Biochemist: How does a binder grip a patch of nonpolar side chains ringed by charges of both signs? That is the problem this antitoxin poses for a nanobody.

The antitoxin target: MEKLTERIVIDPKVMHGKPVIMGTRVPVEIVLGSLAGGMEVKEVCNEYGLKREDVLAAIDYATKIISNEDVILLNA

The starting nanobody: QVQLVESGGGLVQAGGSLRLSCAVSGRTSILSTVGWFRQAPGKEREFVAGINLRDGSTYVADSAKGRFTISRDNAKNSVYLQMDSLKPEDTALYYCAAIHKHLRGRFDEADLYFYWGQGTQVTVSS

This is the structural model for those sequences.
């Protein structure tokens, strides 16, 4: 198990090594995708058994990734 | 919360048939695929069949092709596994499982299934 950011870890034995909320099998992408799909923070917590801090940590992880990446503009 | 409840297991003679049901409840809009897995004693969990909830496409493992059919009833939020021409080697605990729509990967890979039922026993006597 390796800690990526606050409350976010990788373990090769959990969800194929996807970043997950520490102590759970909930991938960050599920949390973020659910919010983007219109779920409220409380609904995400209830559905996946998470604390508000876990949801905020998933957002923080994505923010840190975006802050360290070059953005490639896709002509769509 | 999403919940999966299997039913329809039992004891059947070789050559017989069973129909397993998976009742899906809760926020079903977050699911992309429902699949059936089985686990015999001393063996690893094995993919049996899956159905994409959006387009209805299906995939059946080679060991079950021609014998098992997966289907769904959207009105009842249920997925069915029709098992025909059963063999003693089909004896196992059968699990219904579901993939979250935001996960990508192969639908025959158990580790990508986020939701799991408790299982229903199928026993095929010779």
């Amino acid at each position: 198990m390796e800690k990526l950011t606050e409350r976010i870890v990788i373990d090769p034995k959990v969800m194929h090594g996807k970043p997950v909320i520490m102590g759970t099998r909930v991938p960050v992408e599920i949390v973020l995708g659910s919010l983007a799909g219109g779920m409220e923070v409380k609904e995400v917590c209830n559905e996946y058994g998470l604390k508000r801090e876990d949801v905020l940590a998933a957002i923080d992880y994505a923010t840190k990734i975006i802050s360290n990446e070059d953005v490639i503009l896709l002509n769509a | 919360q999403v919940q999966l409840v299997e039913s329809g297991g039992g004891l059947v003679q070789a050559g017989g048939s069973l129909r397993l049901s998976c009742a899906v409840s809760g926020r079903t809009s977050i699911l992309s695929t429902v699949g059936w897995f089985r686990q015999a004693p001393g063996k690893e969990r094995e993919f049996v069949a899956g159905i994409n909830l959006r387009d209805g496409s299906t995939y059946v493992a080679d060991s079950a092709k021609g014998r098992f059919t997966i289907s769904r009833d959207n009105a009842k939020n249920s997925v069915y596994l029709q098992m025909d021409s059963l063999k003693p080697e089909d004896t196992a605990l059968y699990y219904c499982a579901a993939i979250h729509k935001h996960l990508r990967g192969r639908f025959d890979e158990a580790d990508l299934y986020f939701y799991w039922g408790q299982g229903t026993q199928v026993t095929v006597s010779s």

Structural biologist: It has to cover the patch while accommodating the polar rim. All structures and binding changes here are computed by a model, not measured. Numbering runs sequentially along each chain, without an antibody scheme.

Biochemist: What is the expected binding outcome of R27->Y in the nanobody's CDR1?

Structural biologist: Probably diminished binding. R27 lies against target M39 and forms a salt bridge with E43. Tyrosine lacks the positive charge, which may explain why no reliable pose emerges.

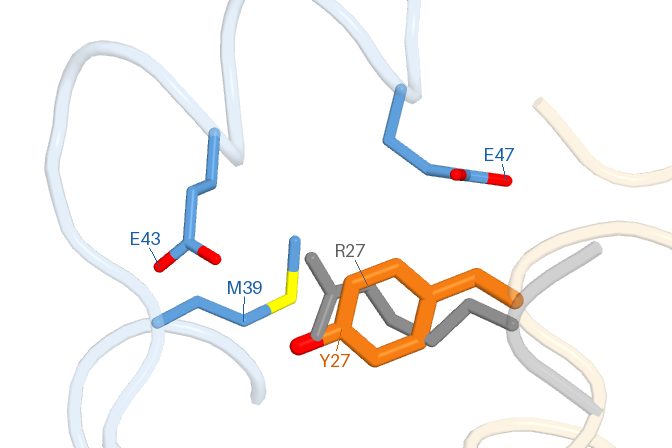
R27->Y laid onto the earlier pose near target M39, E43 and E47, with the old side chain gray, the new orange and target residues blue. Each close-up shows one of several predicted models, with close polar atoms joined by dashes; the text counts only contacts that most of the models share.

Biochemist: Tell me if D111->N, in CDR3, compromises binding.

Structural biologist: Yes, predicted binding is compromised. D111 hydrogen-bonds to the backbone of target M15 and H16 and pairs with R25. Asparagine is similar in shape but neutral, so charge may matter, though its placement is uncertain.

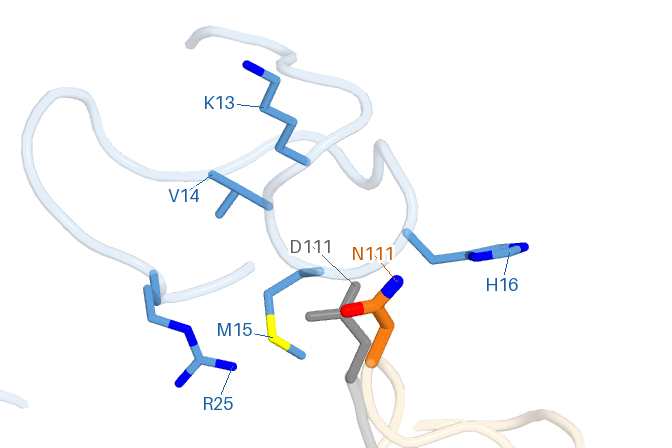
D111->N near target M15, H16 and R25.

Biochemist: Would E109->V with L112->F, both in CDR3, disrupt binding?

Structural biologist: No, they enhance predicted binding, and this design becomes the current lead. Both old residues rest on target H16. V109 only grazes it, while the larger F112 covers H16 and reaches K18. Binder Y113 gains a backbone hydrogen bond to target R25, although D111 loses its bonds to the target backbone and binder I30 eases off target E47. Neither mutation can be credited alone.

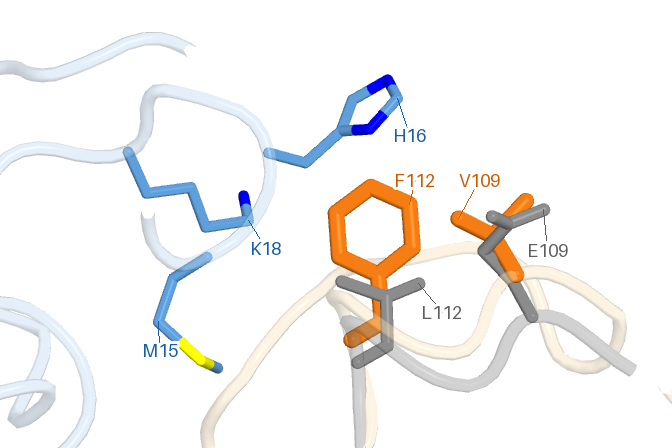
E109->V and L112->F near target M15, H16 and K18.

Biochemist: Is this binder improved by L103->R with F112->N?

Structural biologist: It appears not; predicted binding worsens sharply. L103, in CDR3, sits against target K18, P27, E29 and I30, and F112 against H16 and K18. Making both polar plausibly sacrifices hydrophobic packing, but there is no dependable pose to show it.

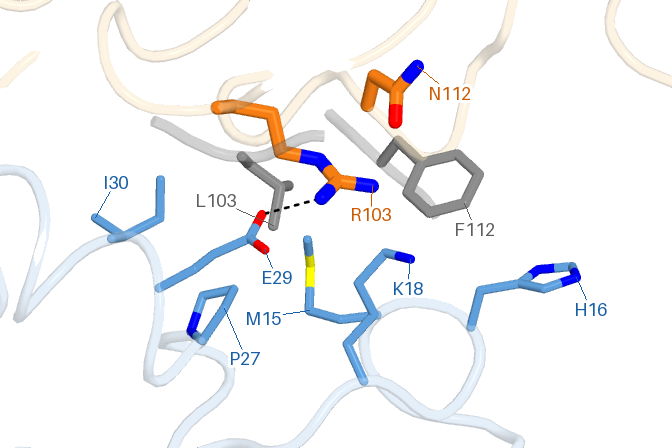
L103->R and F112->N near target H16, K18, P27, E29 and I30.

Biochemist: Relative to the current lead, would R104->S be expected to raise or lower binding?

Structural biologist: Lower it, most likely. Serine keeps this CDR3 position's backbone hydrogen bonds to target K18 and E29 and adds a side-chain bond to K18. However, binder Y113 loses its bond to target R25, which may outweigh the gain.

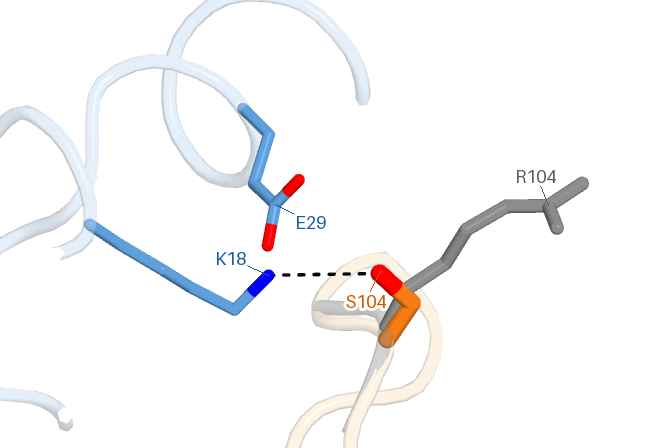
R104->S near target K18 and E29.

Biochemist: What outcome is expected from D111->Y?

Structural biologist: Probably diminished binding. In the current lead, D111 rests against target H16. A bulky, neutral ring may fit poorly there, though the model cannot place this design reliably.

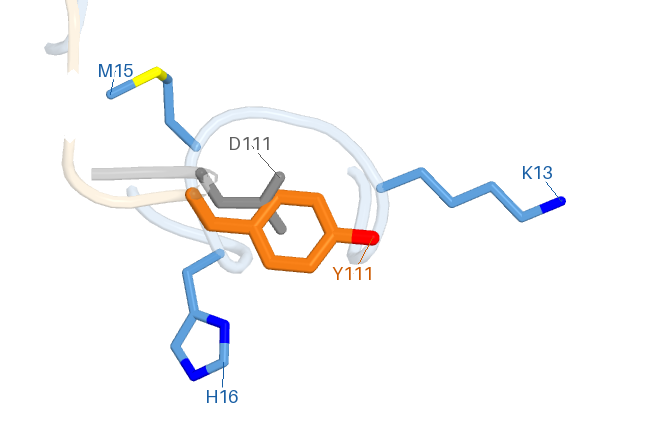
D111->Y near target K13, M15 and H16.

Biochemist: Tell me if D111->I compromises binding.

Structural biologist: Yes, modelled binding suffers. The pose shifts, and isoleucine meets target K18 and P27 instead of H16. Binder H100 and H102 gain contact with target M39, but the losses include R27's salt bridge to target E43 and Q1's hydrogen bond to target N46. Asparagine, tyrosine and isoleucine all remove a negative charge, which may suit this basic stretch of the target.

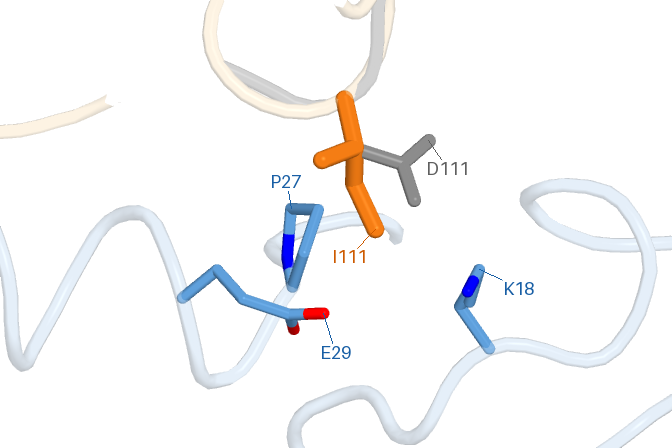
D111->I near target K18, P27 and E29, with the old binder laid onto the new pose.

Biochemist: Would L103->F disrupt binding?

Structural biologist: No, it is predicted to enhance binding, and it joins the current lead. Phenylalanine keeps leucine's contacts with target K18, P27, E29 and I30 and also reaches M15. Broader nonpolar coverage seems to outweigh the contacts that binder R104 and F112 lose with target K18.

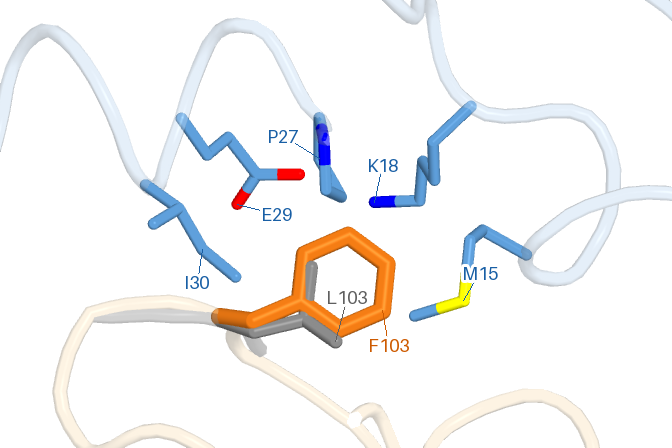
L103->F near target M15, K18, P27, E29 and I30.

Biochemist: Is the binder improved by F114->I, further along CDR3?

Structural biologist: It appears not; computed binding is far worse. F114 nestles among target M15, V26, P27, I30 and Y48, with its backbone hydrogen-bonded to R25. Shorter, branched isoleucine probably cannot span that patch, and no convincing pose results.

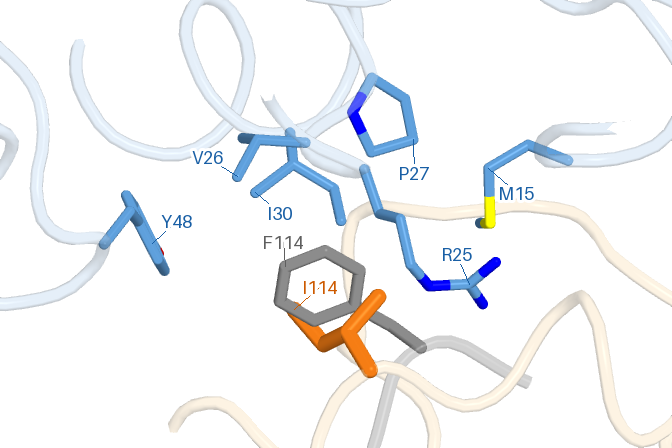
F114->I near target M15, V26, P27, I30 and Y48.

Biochemist: Would F103->W be expected to raise or lower the current lead's binding?

Structural biologist: Lower it greatly, most likely. Tryptophan has no settled pose where phenylalanine fits between target M15, P27 and their neighbors. Since leucine is tolerated and phenylalanine preferred, I infer a size limit that the double ring exceeds.

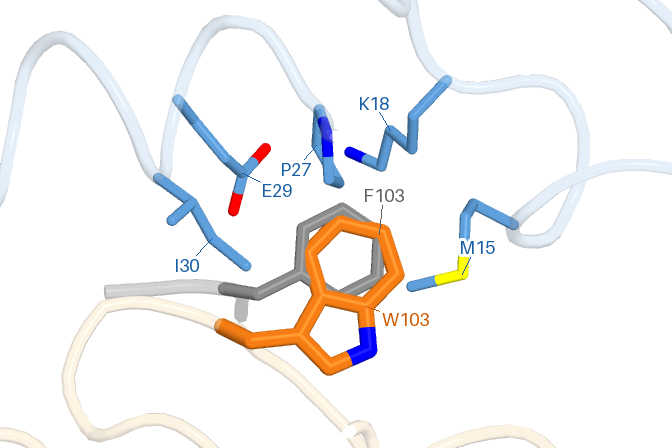
F103->W near target M15, K18, P27, E29 and I30.

Biochemist: What is the expected outcome of F114->V?

Structural biologist: Probably much diminished binding, with no trustworthy pose. Valine is smaller still than isoleucine and presumably leaves much of the surface around target V26, P27 and Y48 uncovered.

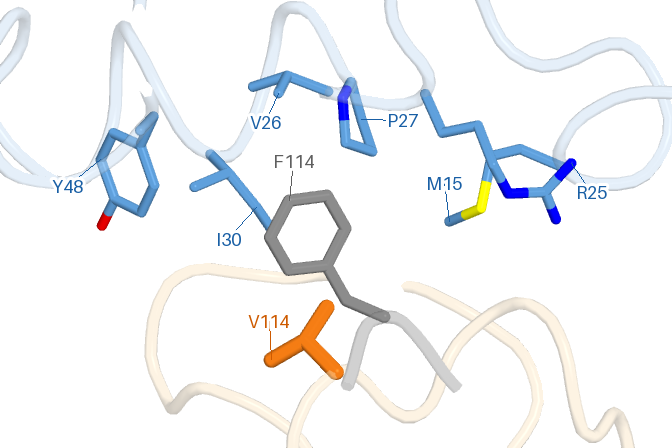
F114->V near target M15, V26, P27, I30 and Y48.

Biochemist: Tell me if D111->Y with F114->E compromises binding.

Structural biologist: Yes, severely, by prediction, and the pose is unresolved. The design replaces an aspartate that now hydrogen-bonds to target H16 and puts a charge where F114 covers the nonpolar patch. Burying a carboxylate is usually costly, but either mutation could contribute.

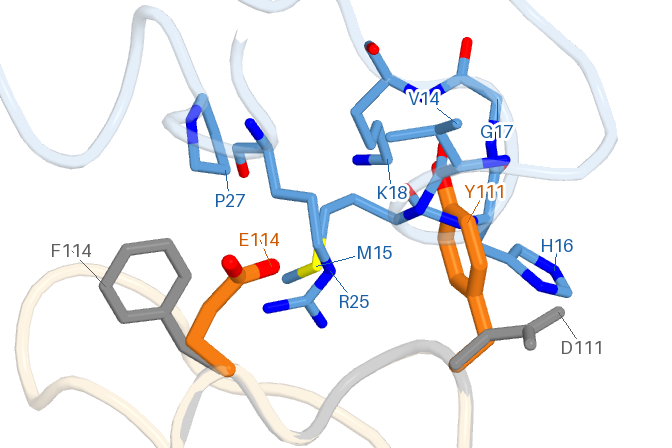
D111->Y and F114->E laid onto the earlier pose near target M15, H16, R25 and P27.

Biochemist: Would Y113->L disrupt binding?

Structural biologist: Yes, predicted binding is badly disrupted, leaving no clear pose. Y113's only contact is its backbone bond to target R25, which leucine could also make, so the contacts don't explain this. The ring might support the shape of CDR3.

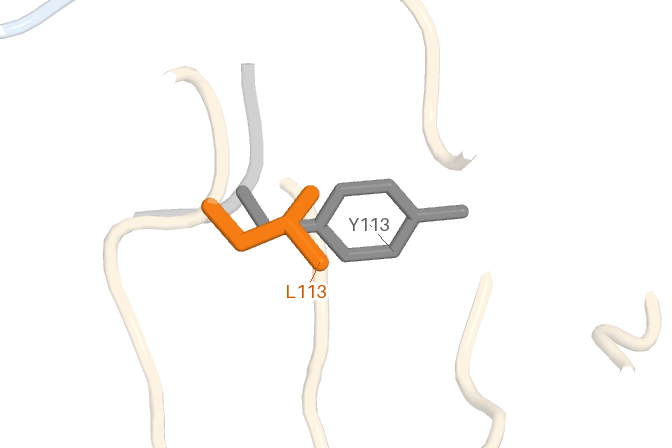
Y113->L, with no target residue close enough to be drawn.

Biochemist: Is the binder improved by F114->R?

Structural biologist: It appears not; modelled binding falls steeply. Arginine has length, but its charged tip is probably a poor substitute for a ring against target V26, P27 and I30. Its placement remains uncertain.

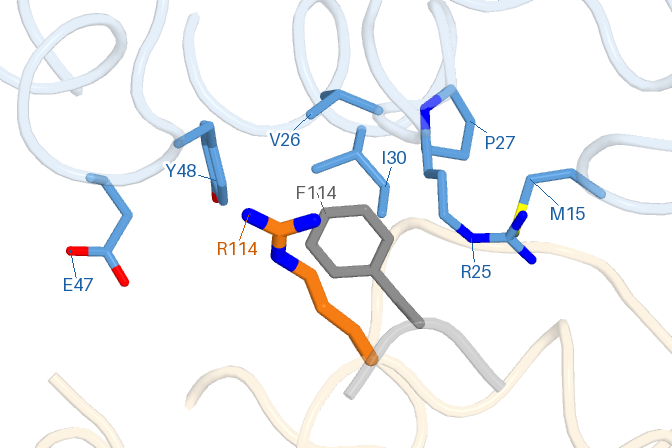
F114->R near target V26, P27, I30, E47 and Y48.

Biochemist: Against the current lead, would F114->M be expected to raise or lower binding?

Structural biologist: Lower it substantially, most likely, again without a reliable pose. Methionine is nonpolar and fairly large, so the patch between target M15 and Y48 seems to need phenylalanine's flat, rigid shape too.

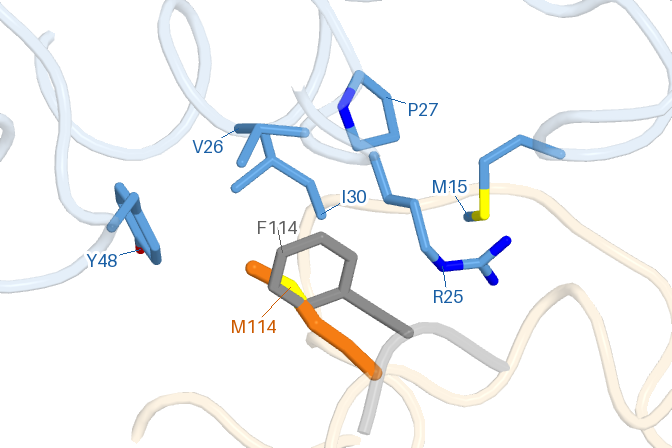
F114->M near target M15, V26, P27, I30 and Y48.

Biochemist: What is the expected outcome of I30->L in the binder's CDR1?

Structural biologist: Probably greatly improved binding, so the current lead takes it on. Isoleucine only brushes target E47 and Y48, whereas leucine settles against E47. Moving the branch away from the backbone may ease that fit, though so modest a contact change hardly explains so large a gain.

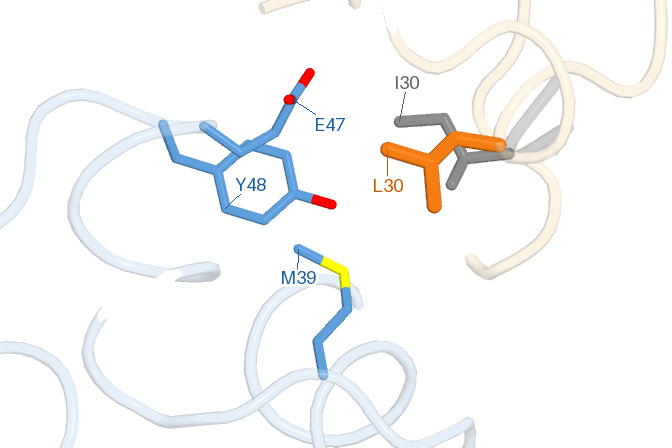
Binder I30->L near target M39, E47 and Y48.

Biochemist: Tell me if H102->A, in CDR3, compromises binding.

Structural biologist: Yes, predicted binding is heavily compromised. H102 lies over G33 in a target helix and hydrogen-bonds to its backbone, which glycine leaves accessible. Alanine's methyl cannot make that bond and probably falls short of the helix; no firm pose emerges.

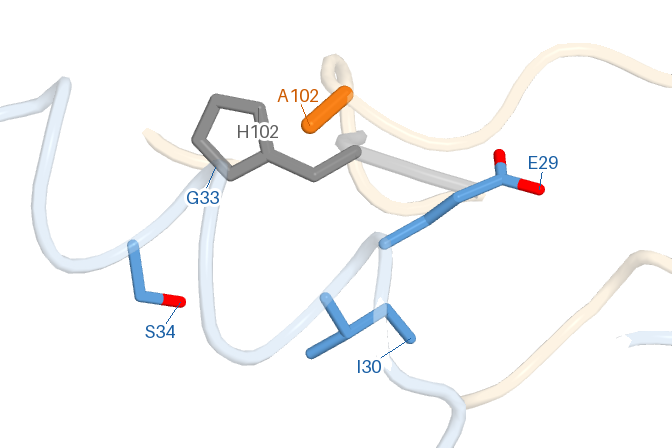
H102->A near target E29, I30, G33 and S34.

Biochemist: Would F103->L with F114->M disrupt binding?

Structural biologist: Yes, modelled binding is strongly disrupted. Leucine touches the same target residues as F103, but methionine keeps only target Y48, and binder positions 113 and 114 both lose their backbone bonds to target R25. New backbone bonds from binder R104 to target K18 and E29 evidently don't compensate. F114->M is very damaging alone, so it probably accounts for much of this.

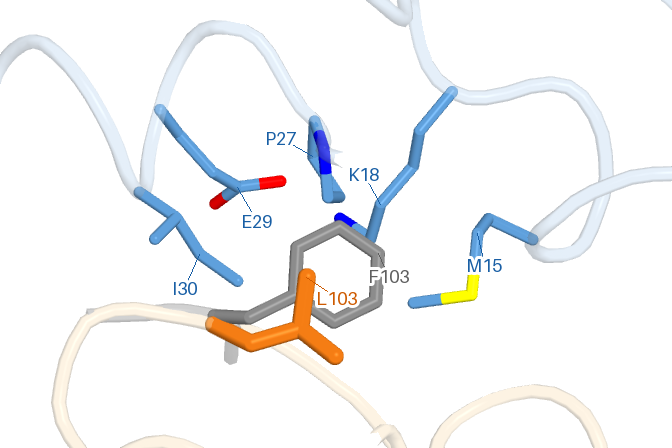
F103->L near target M15, K18, P27, E29 and I30.

Biochemist: Which design comes out best overall?

Structural biologist: The one carrying I30->L, L103->F, E109->V and L112->F. Its interface is confidently modelled, and it is predicted to bind far better than the starting nanobody.

Its sequence: QVQLVESGGGLVQAGGSLRLSCAVSGRTSLLSTVGWFRQAPGKEREFVAGINLRDGSTYVADSAKGRFTISRDNAKNSVYLQMDSLKPEDTALYYCAAIHKHFRGRFDVADFYFYWGQGTQVTVSS

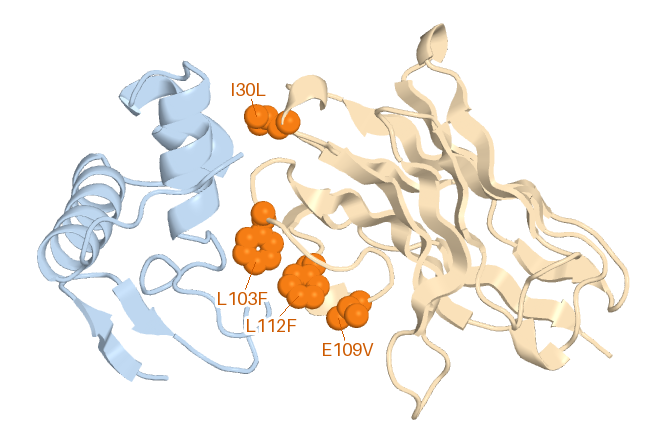
The whole final complex, with the target pale blue, the binder pale orange and side chains that differ from the start as orange spheres.

Biochemist: What does this target want from a binder, then?

Structural biologist: The predictions favor a CDR3 that lays phenylalanines 103 and 114 over the nonpolar patch around target M15, P27 and I30. Around that core, they favor histidine at 102 for the backbone of target G33, aspartate at 111 beside target H16, and keeping R104 and Y113. V109 and F112 are supported only as a pair. In CDR1, they favor a positive R27 facing target E43 and E47, and leucine at 30 against E47. Binder Q1, V2, H100 and Y115 also hydrogen-bond to the target's N46 to Y48 stretch, but their importance is untested.

The predictions argue against removing the charge at 27 or 111, trimming 102 to alanine, enlarging 103 to tryptophan, or replacing the ring at 114 with an aliphatic or charged side chain.